The surface of the target that the binder covers is a compact patch on a helix-turn-helix protein from Comamonas, a member of a fold family best known for binding DNA. Greasy side chains sit at its centre, with acidic, basic and amide groups around them. The binder is an antibody Fv, and its heavy chain (VH) makes most of the contact, with a smaller share from the light chain (VL). Structures and outcomes here are all computed: they reflect predicted interface quality, and no experiment stands behind them.

Target sequence: MIETPFQKHSDTSRSAAEAIADVAHTFKAKVLDAIQKAGVHGMTDEECARQLLLDPNTQRPRRVKLVEEKLVVDSGQRRKTLGGRNAIVWVSAQFKGNA

Starting binder, VH and VL: VH: EVQLQESGPSLVKPSQTLSLTCSVTGDSSTEYYWSWIRKFPGNKLEYMGYINILGYTDYHPSLKSRISITRDTSKNQYYLQLNSVTTEDTATYYCASQGLSVWGAGTTVTVSS VL: DIVLTQSPATLSVTPGDSVSLSCRASQSVGRKLHWYQQKSHESPRLLIKYASELASGIPSRFSGSGSGTDFTLSINSVETEDFGMYFCQQDKQPIDTFGGGTKLEIK

Predicted structure:
């Protein structure tokens, strides 16, 4: 179970760097949740960014981190982007299966 | 920060099952998977596999038919089971945190009659 | 399988020398190459992650460089506590693999 801080007090002593870290943490949680909810169908980066209304430069680093953490894996499937290129279909690790 | 300690028997007979425990203490709230690694005589390291916080596992292909990594989240413990061991499984066994950043002290297992 | 080849197998130096250790991958691992130190009777310790990023608590005399297939671990002015084994490891492709190690020993 991944847990992110979901209570944030507006304390005037917090630094800008801490505020940015909180937002980045939140985006990672949203990306993970979207991919988990996609189940075995999974999501490409483009699909995930569009669904969450995130810029690709915001979505992709979070997905990269989730793969490094082994929470998200390559499904072995590919789907075409709007530009016609094959993109990796990402799934939450529990949907890959141990084959 | 986390601390890891391996435990289990130091001697196992051929054909038996090797069972080891990794006990984790400290703050593990940012750790999303745990790994098992072994070091053979002669200083060769082999990544054996991992288990993530969702319970998903992945294993070294040469071990896949006889390895199992499991967990008990209430005890913060991670388990390695290796079936049908031979003398070639004699090694020092380590568990490690995410990214192999923190390693346990290691436990040496000798497989011998 | 991605094979990591470390050279030299053994490097004998005097404290104060500066040294470089090589790790070569059989195919590109990008920057997903990490370095570990293991002293006698100790567990491995992460030194460098992602080819060049110094791990927490590691002295600045250690540094890493390279990408793709050729990687170097450098130690400026070797100290007596630096003697031991050094391993590289890749996590670009499952399953992770390690190099055969370089033994850094006192001359």
């Amino acid at each position: 179970m991944i847990e992110t801080p979901f209570q944030k007090h507006s304390d005037t002593s917090r630094s800008a760097a801490e505020a940015i870290a909180d937002v980045a943490h939140t985006f990672k949680a949203k990306v993970l949740d979207a991919i988990q909810k996609a189940g075995v169908h999974g999501m490409t980066d483009e699909e995930c960014a569009r669904q969450l209304l995130l810029d690709p430069n915001t979505q992709r680093p979070r997905r990269v981190k989730l793969v490094e953490e082994k929470l998200v894996v390559d499904s072995g499937q590919r789907r075409k982007t709007l530009g016609g290129r094959n993109a990796i279909v990402w799934v939450s690790a529990q949907f890959k299966g141990n084959a | 920060e986390v601390q890891l300690q391996e435990s289990g028997p130091s001697l196992v007979k051929p054909s038996q099952t090797l069972s080891l425990t990794c006990s984790v203490t400290g703050d593990s709230s940012t750790e999303y998977y745990w790994s098992w690694i072994r070091k053979f005589p002669g200083n060769k390291l082999e990544y054996m596999g991992y288990i993530n916080i969702l319970g998903y596992t992945d294993y070294h292909p040469s071990l896949k038919s006889r390895i199992s990594i499991t967990r008990d989240t209430s005890k913060n413990q991670y388990y390695l089971q290796l079936n049908s061991v031979t003398t070639e499984d004699t090694a020092t066994y380590y568990c490690a945190s995410q990214g192999l950043s923190v390693w346990g002290a290691g436990t040496t297992v000798t497989v011998s009659s | 399988d991605i094979v990591l080849t470390q050279s030299p197998a053994t490097l004998s130096v005097t404290p104060g020398d500066s040294v470089s250790l090589s790790c070569r991958a059989s195919q590109s691992v990008g920057r997903k190459l990490h370095w570990y130190q293991q002293k006698s009777h100790e567990s491995p310790r992460l030194l460098i992650k992602y080819a060049s990023e110094l791990a927490s608590g590691i002295p600045s005399r250690f540094s890493g460089s390279g990408s793709g297939t050729d990687f170097t671990l450098s130690i400026n002015s070797v100290e007596t506590e630096d003697f031991g084994m050094y391993f590289c490891q890749q996590d670009k492709q499952p399953i992770d693999t390690f190099g055969g190690g370089t033994k850094l020993e006192i001359k």

Residues are numbered sequentially along each chain, not by an antibody scheme. The target's patch includes Leu32 and Gln36 on one helix, Glu68 and Glu69 at the end of another, Lys70 and Leu71 in the loop that follows, and Ser92, Ala93, Gln94 and Lys96 further on. In the starting model, VH Tyr32 lies against target Glu69 and Leu71, and VH Tyr33 against Glu69 and Lys70. VH Tyr50 covers Lys70, whose backbone is hydrogen-bonded by the side chain of VH Asn52. VH Ile53 and Leu54 both cover Leu71, and VH Tyr56 sits on Ala93. From the light chain, VL Tyr50 hydrogen-bonds to Glu68. This is the first working design.

## Step 1: VH Asn52Glu with VL Tyr50His

Once VH Asn52Glu and VL Tyr50His are made, the interaction with the target is predicted to be severely undermined. The working design stays as it was. Asn52 had bonded to the backbone of target Lys70 and VL Tyr50 to target Glu68; neither replacement can be placed reliably in the model. Glutamate is longer than asparagine and charged, so it probably cannot stand in for that hydrogen bond, though the pair leaves the blame unassigned.

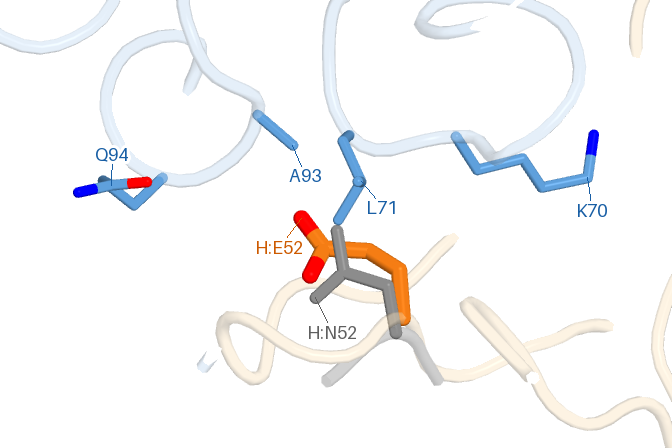
VH Asn52Glu set in the earlier pose, with target Lys70, Leu71, Ala93 and Gln94; the old side chain is gray, the new one orange and the target's residues blue. Throughout, dashed lines are the polar contacts of just the one model drawn; only those that persist from model to model count as bonds in the text.

## Step 2: VH Tyr33Lys with VH Tyr50Asn

Annotation for the binder: VH Tyr33Lys and VH Tyr50Asn together make it bind the target far worse, by prediction. Neither mutation is kept. Both tyrosines had lain against target Lys70, Tyr33 also reaching Glu69, and the model finds no dependable position for either new side chain. The likely cost is the loss of two aromatic rings from the same lysine.

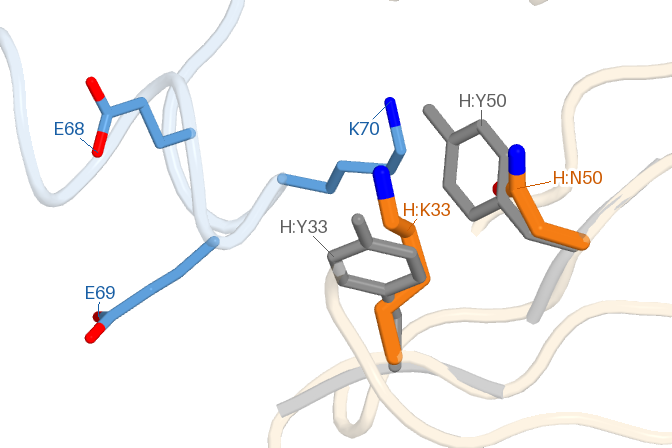
VH Tyr33Lys and Tyr50Asn set in the earlier pose, with target Glu68, Glu69 and Lys70.

## Step 3: VH Tyr33Asn with VH Leu54Val

Predicted effect on affinity, VH Tyr33Asn with VH Leu54Val: strongly detrimental. The working design is unchanged. Tyr33 had covered target Glu69 and Lys70, and Leu54 had covered target Leu71; the contacts of Asn33 and Val54 cannot be modelled with confidence. Both new side chains are smaller, which probably leaves the patch less well covered, but the pair does not show which loss matters more.

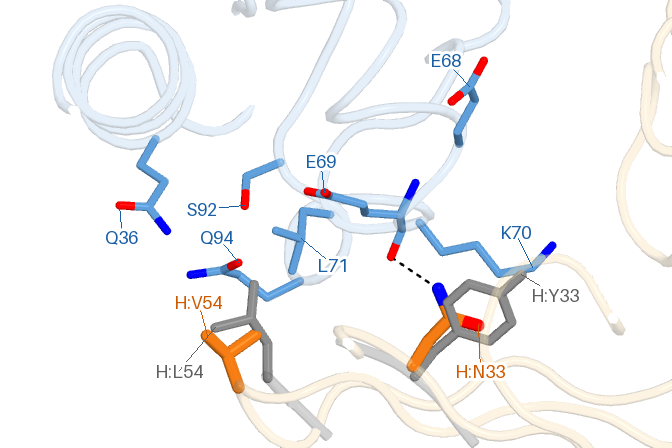
VH Tyr33Asn and Leu54Val beside target residues including Glu69, Lys70, Leu71 and Gln94.

## Step 4: VH Thr30Asp with VH Tyr56Phe

For VH Thr30Asp with VH Tyr56Phe, predicted binding to the target is steady. With no gain, neither mutation is carried forward. Thr30 had no lasting contact, and Asp30 only grazes target Pro5. At position 56 the contact moves from target Ala93 to Gln94 as the whole pose shifts. Phenylalanine keeps the aromatic ring and gives up only the hydroxyl, which may be why the change is tolerated.

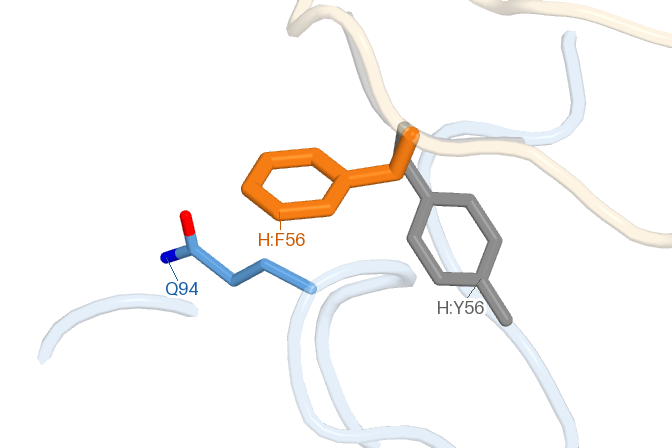
VH Tyr56Phe beside target Gln94, with the old binder laid onto the new pose.

## Step 5: VH Leu54Val

Flag on VH Leu54Val: possible affinity loss, on the computed ranking. The working design keeps Leu54. This mutation stands alone, so the drop belongs to it, and it is milder than the one seen when Tyr33Asn came along too. Leu54 had rested on target Leu71, whereas Val54 has no trustworthy placement. Valine is the shorter side chain and probably fills less of the space over that leucine.

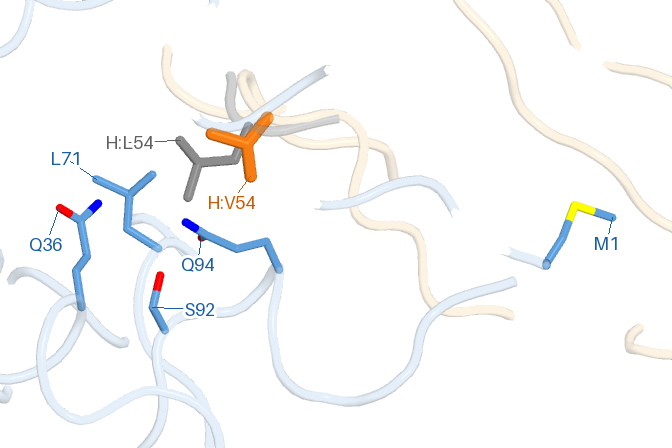
VH Leu54Val beside target Met1, Gln36, Leu71, Ser92 and Gln94.

## Step 6: VH Tyr32Ala with VH Leu54Ile

Once VH Tyr32Ala and VH Leu54Ile are made, the interaction with the target is predicted to be preserved as in the working design, which therefore stands. Ala32 still touches target Glu69 but no longer Leu71, while Ile54 keeps its place on Leu71, all in a shifted pose. Isoleucine is as greasy as leucine and much the same size, which would explain its acceptance here.

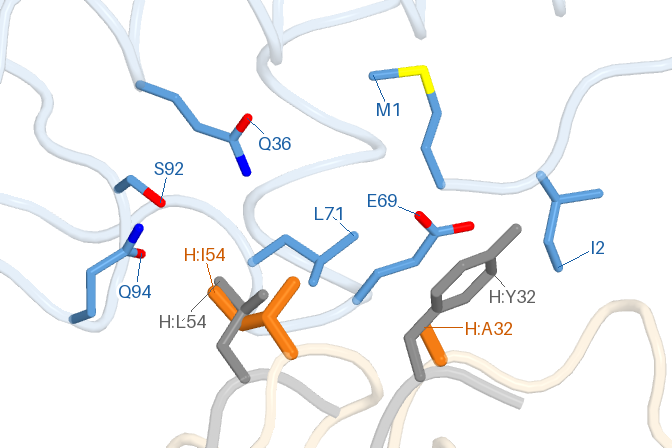
VH Tyr32Ala and Leu54Ile beside target residues including Gln36, Glu69, Leu71 and Gln94.

## Step 7: VH Tyr33Asp with VH Tyr50Phe

Annotation for the binder: VH Tyr33Asp and VH Tyr50Phe together make it bind the target far worse, by prediction. Both are dropped. The two tyrosines had covered target Lys70, with Tyr33 also on Glu69, and the model is unsure where either replacement goes. Phe50 keeps a ring while Asp33 does not, so position 33 is the likelier source of trouble, though the pair cannot prove it.

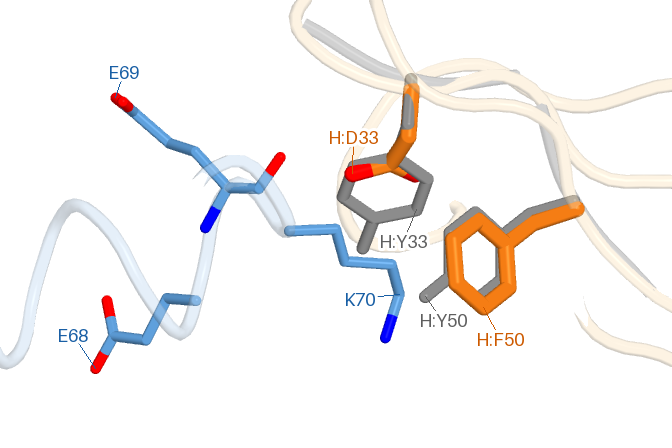
VH Tyr33Asp and Tyr50Phe set in the earlier pose, with target Glu68, Glu69 and Lys70.

## Step 8: VH Ile53Tyr with VH Tyr56Arg

Predicted effect on affinity, VH Ile53Tyr with VH Tyr56Arg: strongly detrimental. The working design is kept. Ile53 had sat on target Leu71 and Tyr56 on target Ala93; the model gives no dependable contact for Tyr53 or Arg56. A tyrosine is much bulkier than isoleucine and may not fit over Leu71, but the arginine could be equally at fault.

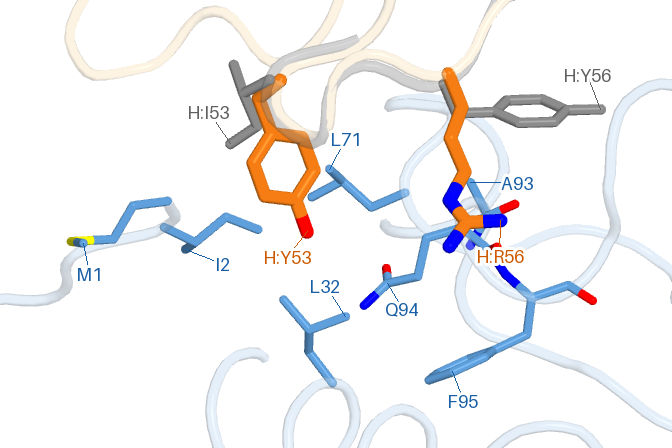
VH Ile53Tyr and Tyr56Arg set in the earlier pose, with target residues including Leu32, Leu71, Ala93 and Gln94.

## Step 9: VH Tyr33Glu with VL Tyr50Phe

For VH Tyr33Glu with VL Tyr50Phe, predicted binding to the target is far lower. Neither goes forward. VH Tyr33 had covered target Glu69 and Lys70, and VL Tyr50 had hydrogen-bonded to target Glu68; both new side chains are poorly resolved in the model. Phenylalanine has no hydroxyl with which to keep that hydrogen bond, so the light chain may contribute to the loss alongside the missing ring at VH 33.

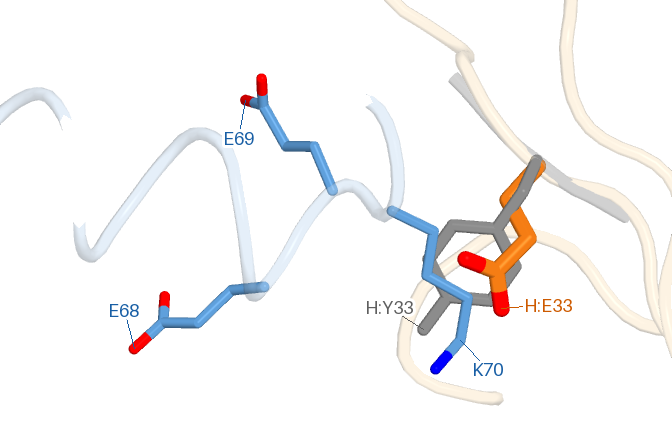
VH Tyr33Glu set in the earlier pose, with target Glu68, Glu69 and Lys70.

## Step 10: VH Ile53Trp with VH Tyr56Ile

Flag on VH Ile53Trp with VH Tyr56Ile: possible large affinity loss, as computed. The working design remains in place. The contacts at stake are again Ile53 on target Leu71 and Tyr56 on target Ala93, and neither new side chain settles convincingly. Tryptophan is larger still than tyrosine, so excess bulk at position 53 is a plausible cause. Position 56 changes as well, and the two effects stay entangled.

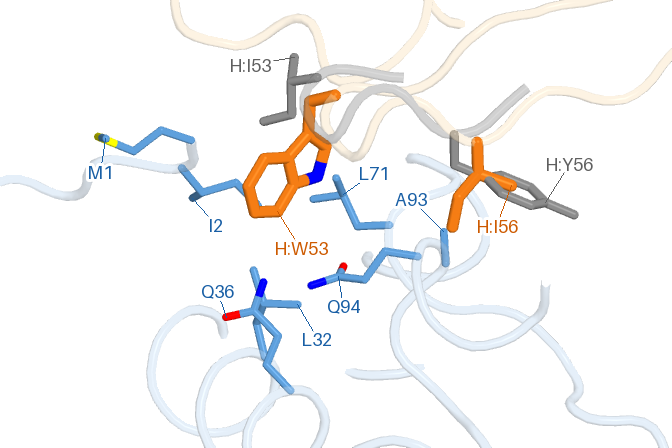
VH Ile53Trp and Tyr56Ile set in the earlier pose, with target residues including Leu32, Gln36, Leu71 and Ala93.

## Step 11: VH Ile53Val

Once VH Ile53Val is made, the interaction with the target is predicted to be preserved much as in the working design, which keeps Ile53. Val53 makes only a slight contact with target Leu71, where Ile53 had a fuller one, and the pose shifts. Valine is small and greasy like isoleucine, which probably lets the interface adjust around it.

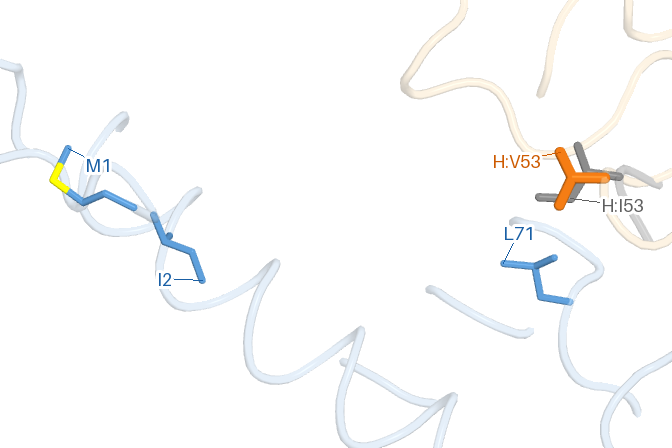
VH Ile53Val beside target Met1, Ile2 and Leu71.

## Step 12: VH Tyr32Val with VH Tyr50Gln

Annotation for the binder: VH Tyr32Val and VH Tyr50Gln together make it bind the target far worse, by prediction. The working design is untouched. Tyr32 had lain on target Glu69 and Leu71, and Tyr50 on target Lys70; the model places neither Val32 nor Gln50 securely. Glutamine offers no aromatic face to the lysine, a likely weakness, though Val32 is not cleared.

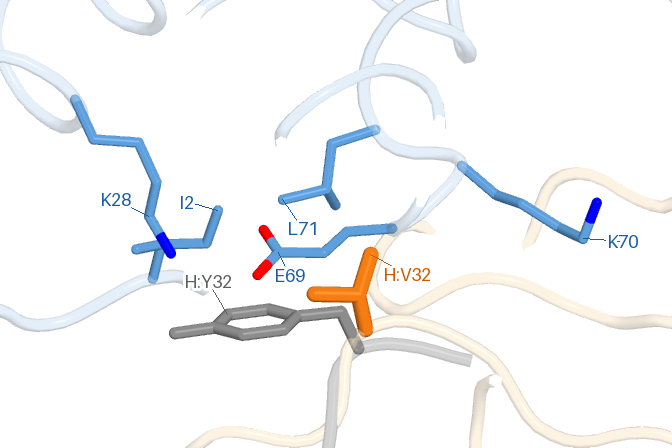
VH Tyr32Val set in the earlier pose, with target residues including Glu69, Lys70 and Leu71.

## Step 13: VH Thr30Asp with VH Tyr32Ala

Predicted effect on affinity, VH Thr30Asp with VH Tyr32Ala: beneficial. Both mutations enter the working design. Asp30 has no lasting contact, and Ala32 keeps target Glu69 but leaves Leu71. The pose shifts: VH Tyr56 trades Ala93 for a hydrogen bond to target Gln94, and VH Asp58 forms a salt bridge with target Lys96. In exchange, VH Ile53 loses Leu71 and VL Tyr50 loses its bond to Glu68. The new charge pairing may help to pay for these losses. Each mutation had earlier left the ranking level with a different partner, so the credit stays shared.

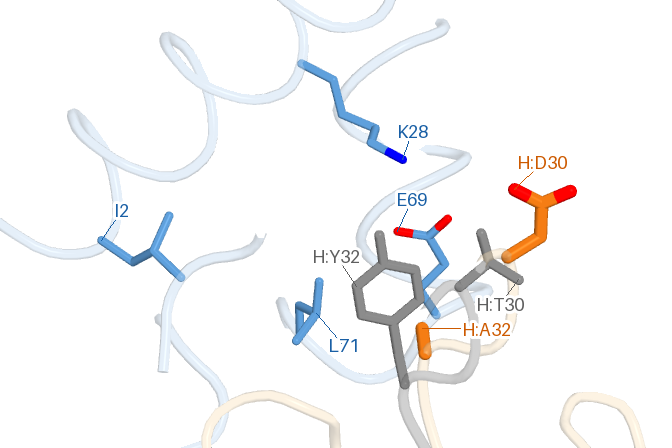
VH Thr30Asp and Tyr32Ala beside target Ile2, Lys28, Glu69 and Leu71.

## Step 14: VH Leu54Phe

For VH Leu54Phe, predicted binding to the target is higher, and the mutation joins the working design. It is made alone, so the gain is its own. Leu54 had touched only target Leu71; Phe54 reaches Leu32, Gln36, Leu71 and Gln94. As the pose shifts, VH Ala32 and Ile53 return to Leu71 and VH Tyr56 to Ala93, while the Tyr56 bond to Gln94 and the Asp58 salt bridge to Lys96 disappear. The larger aromatic side chain probably gains by covering more of the greasy centre.

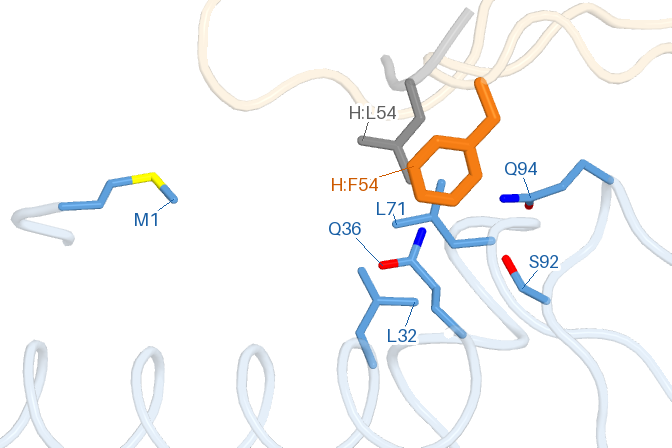
VH Leu54Phe beside target Met1, Leu32, Gln36, Leu71, Ser92 and Gln94.

## Step 15: VH Tyr50Phe with VL Tyr50His

Flag on VH Tyr50Phe with VL Tyr50His: possible affinity gain, on the computed ranking. Both are carried forward. VH Phe50 stays on target Lys70 just as the tyrosine did. VL Tyr50 had both bonded to and rested against target Glu68, and VL His50 now makes only a faint contact there. The contacts alone do not explain the improvement, but they suggest that the ring at VH 50 matters more than its hydroxyl.

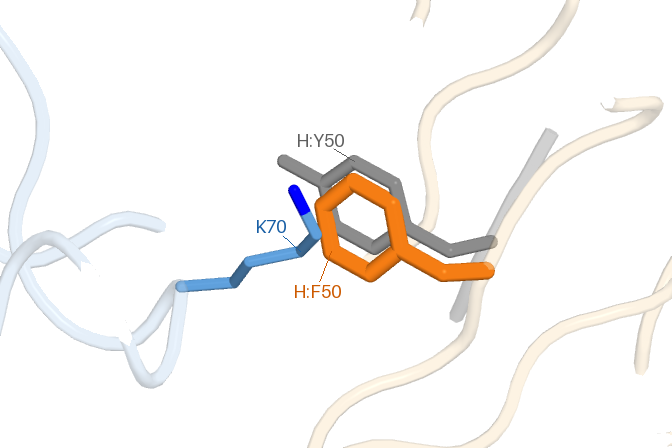
VH Tyr50Phe beside target Lys70.

## Step 16: VH Asp30Asn with VH Tyr33Glu

Once VH Asp30Asn and VH Tyr33Glu are made, the interaction with the target is predicted to be severely undermined. The working design stays put. Asp30 had no steady contact to lose, whereas Tyr33 covered target Glu69 and Lys70, and Glu33 has no reliable placement. Losing the ring at position 33 is again the likeliest cause, although Asp30Asn is not formally excluded.

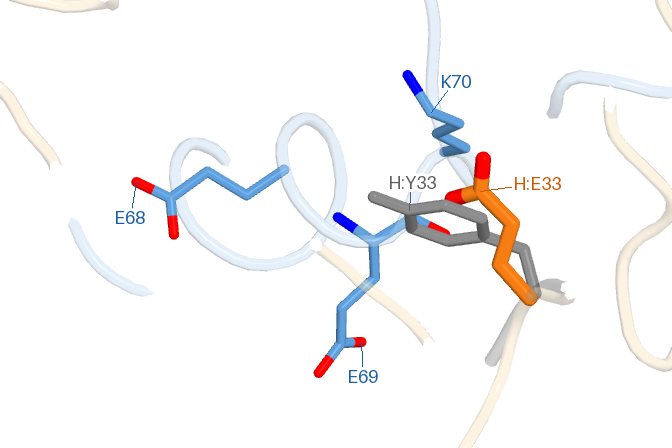
VH Tyr33Glu set in the earlier pose, with target Glu68, Glu69 and Lys70.

## Step 17: VH Ser28Thr with VL Gln93Pro

Annotation for the binder: VH Ser28Thr and VL Gln93Pro together make it bind the target no differently, by prediction. Neither is adopted. Neither position has a steady contact with the target before or after, which fits the flat result.

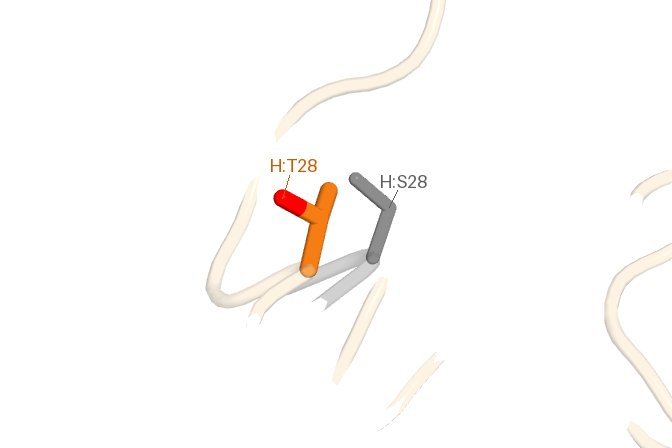
VH Ser28Thr, with no target residue close enough to be drawn.

## Step 18: VH Ala32Glu

Predicted effect on affinity, VH Ala32Glu: detrimental. Ala32 is retained. Glu32 still touches target Glu69 and Leu71, as the alanine did, but it brings a negative charge close to that of Glu69, and VH Asn52 loses its contact with Leu71. Repulsion between the two acids is the probable reason, and with a single mutation the loss is clearly its own.

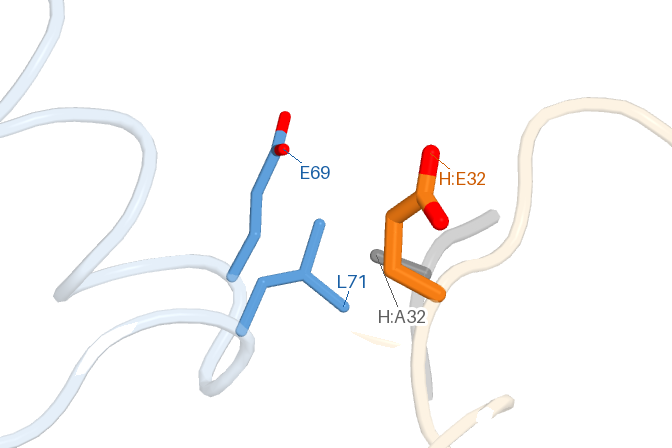
VH Ala32Glu beside target Glu69 and Leu71.

## The design that results

The best design is the one reached with VH Tyr50Phe and VL Tyr50His. It differs from the start by VH Thr30Asp, Tyr32Ala, Tyr50Phe and Leu54Phe and by VL Tyr50His, and is predicted to bind far better than the start, with moderate confidence in its interface.

Final binder, VH and VL: VH: EVQLQESGPSLVKPSQTLSLTCSVTGDSSDEAYWSWIRKFPGNKLEYMGFINIFGYTDYHPSLKSRISITRDTSKNQYYLQLNSVTTEDTATYYCASQGLSVWGAGTTVTVSS VL: DIVLTQSPATLSVTPGDSVSLSCRASQSVGRKLHWYQQKSHESPRLLIKHASELASGIPSRFSGSGSGTDFTLSINSVETEDFGMYFCQQDKQPIDTFGGGTKLEIK

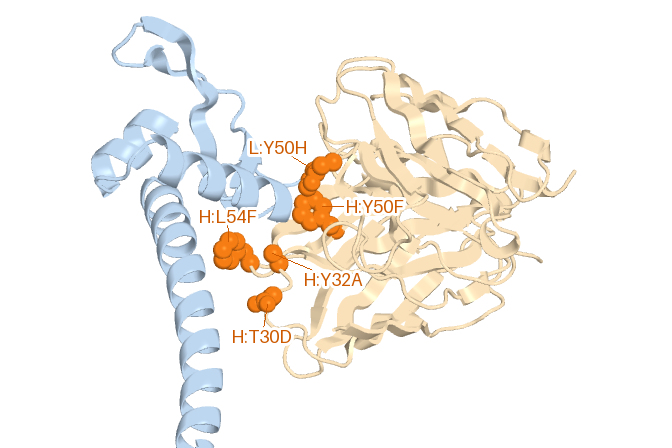
The whole final complex, target pale blue and binder pale orange, with the side chains that differ from the start as orange spheres.

## What this target wants from a binder

The predictions favor a heavy chain that closes over target Leu71 and Lys70. Position 54 is the clearest lesson: a large, greasy, aromatic side chain does best, reaching Leu71, Leu32 and Gln94, while valine is too small. Position 53, also over Leu71, suits a modest aliphatic residue; isoleucine and valine rank alike, and the aromatic replacements fail, though only in company with changes at 56.

Around Lys70, keep Tyr33. Lysine, asparagine, aspartate and glutamate all accompany heavy losses there, always with a second mutation. Position 50 appears to want an aromatic ring, and phenylalanine serves. Asn52 holds the lysine's backbone and is best left alone, on the evidence of one paired trial. In the final model VL Asp96 also forms a salt bridge with Lys70, so it is worth preserving.

Beside Glu69, position 32 accepts a small, neutral alanine; avoid an acid there. Position 56, near Ala93 and Gln94, tolerates tyrosine or phenylalanine, while arginine and isoleucine appear only in failing pairs. VL position 50 can apparently give up its bond to Glu68, at least in the final setting. Positions without steady contact, such as VH 28 and VL 93, offer little to gain.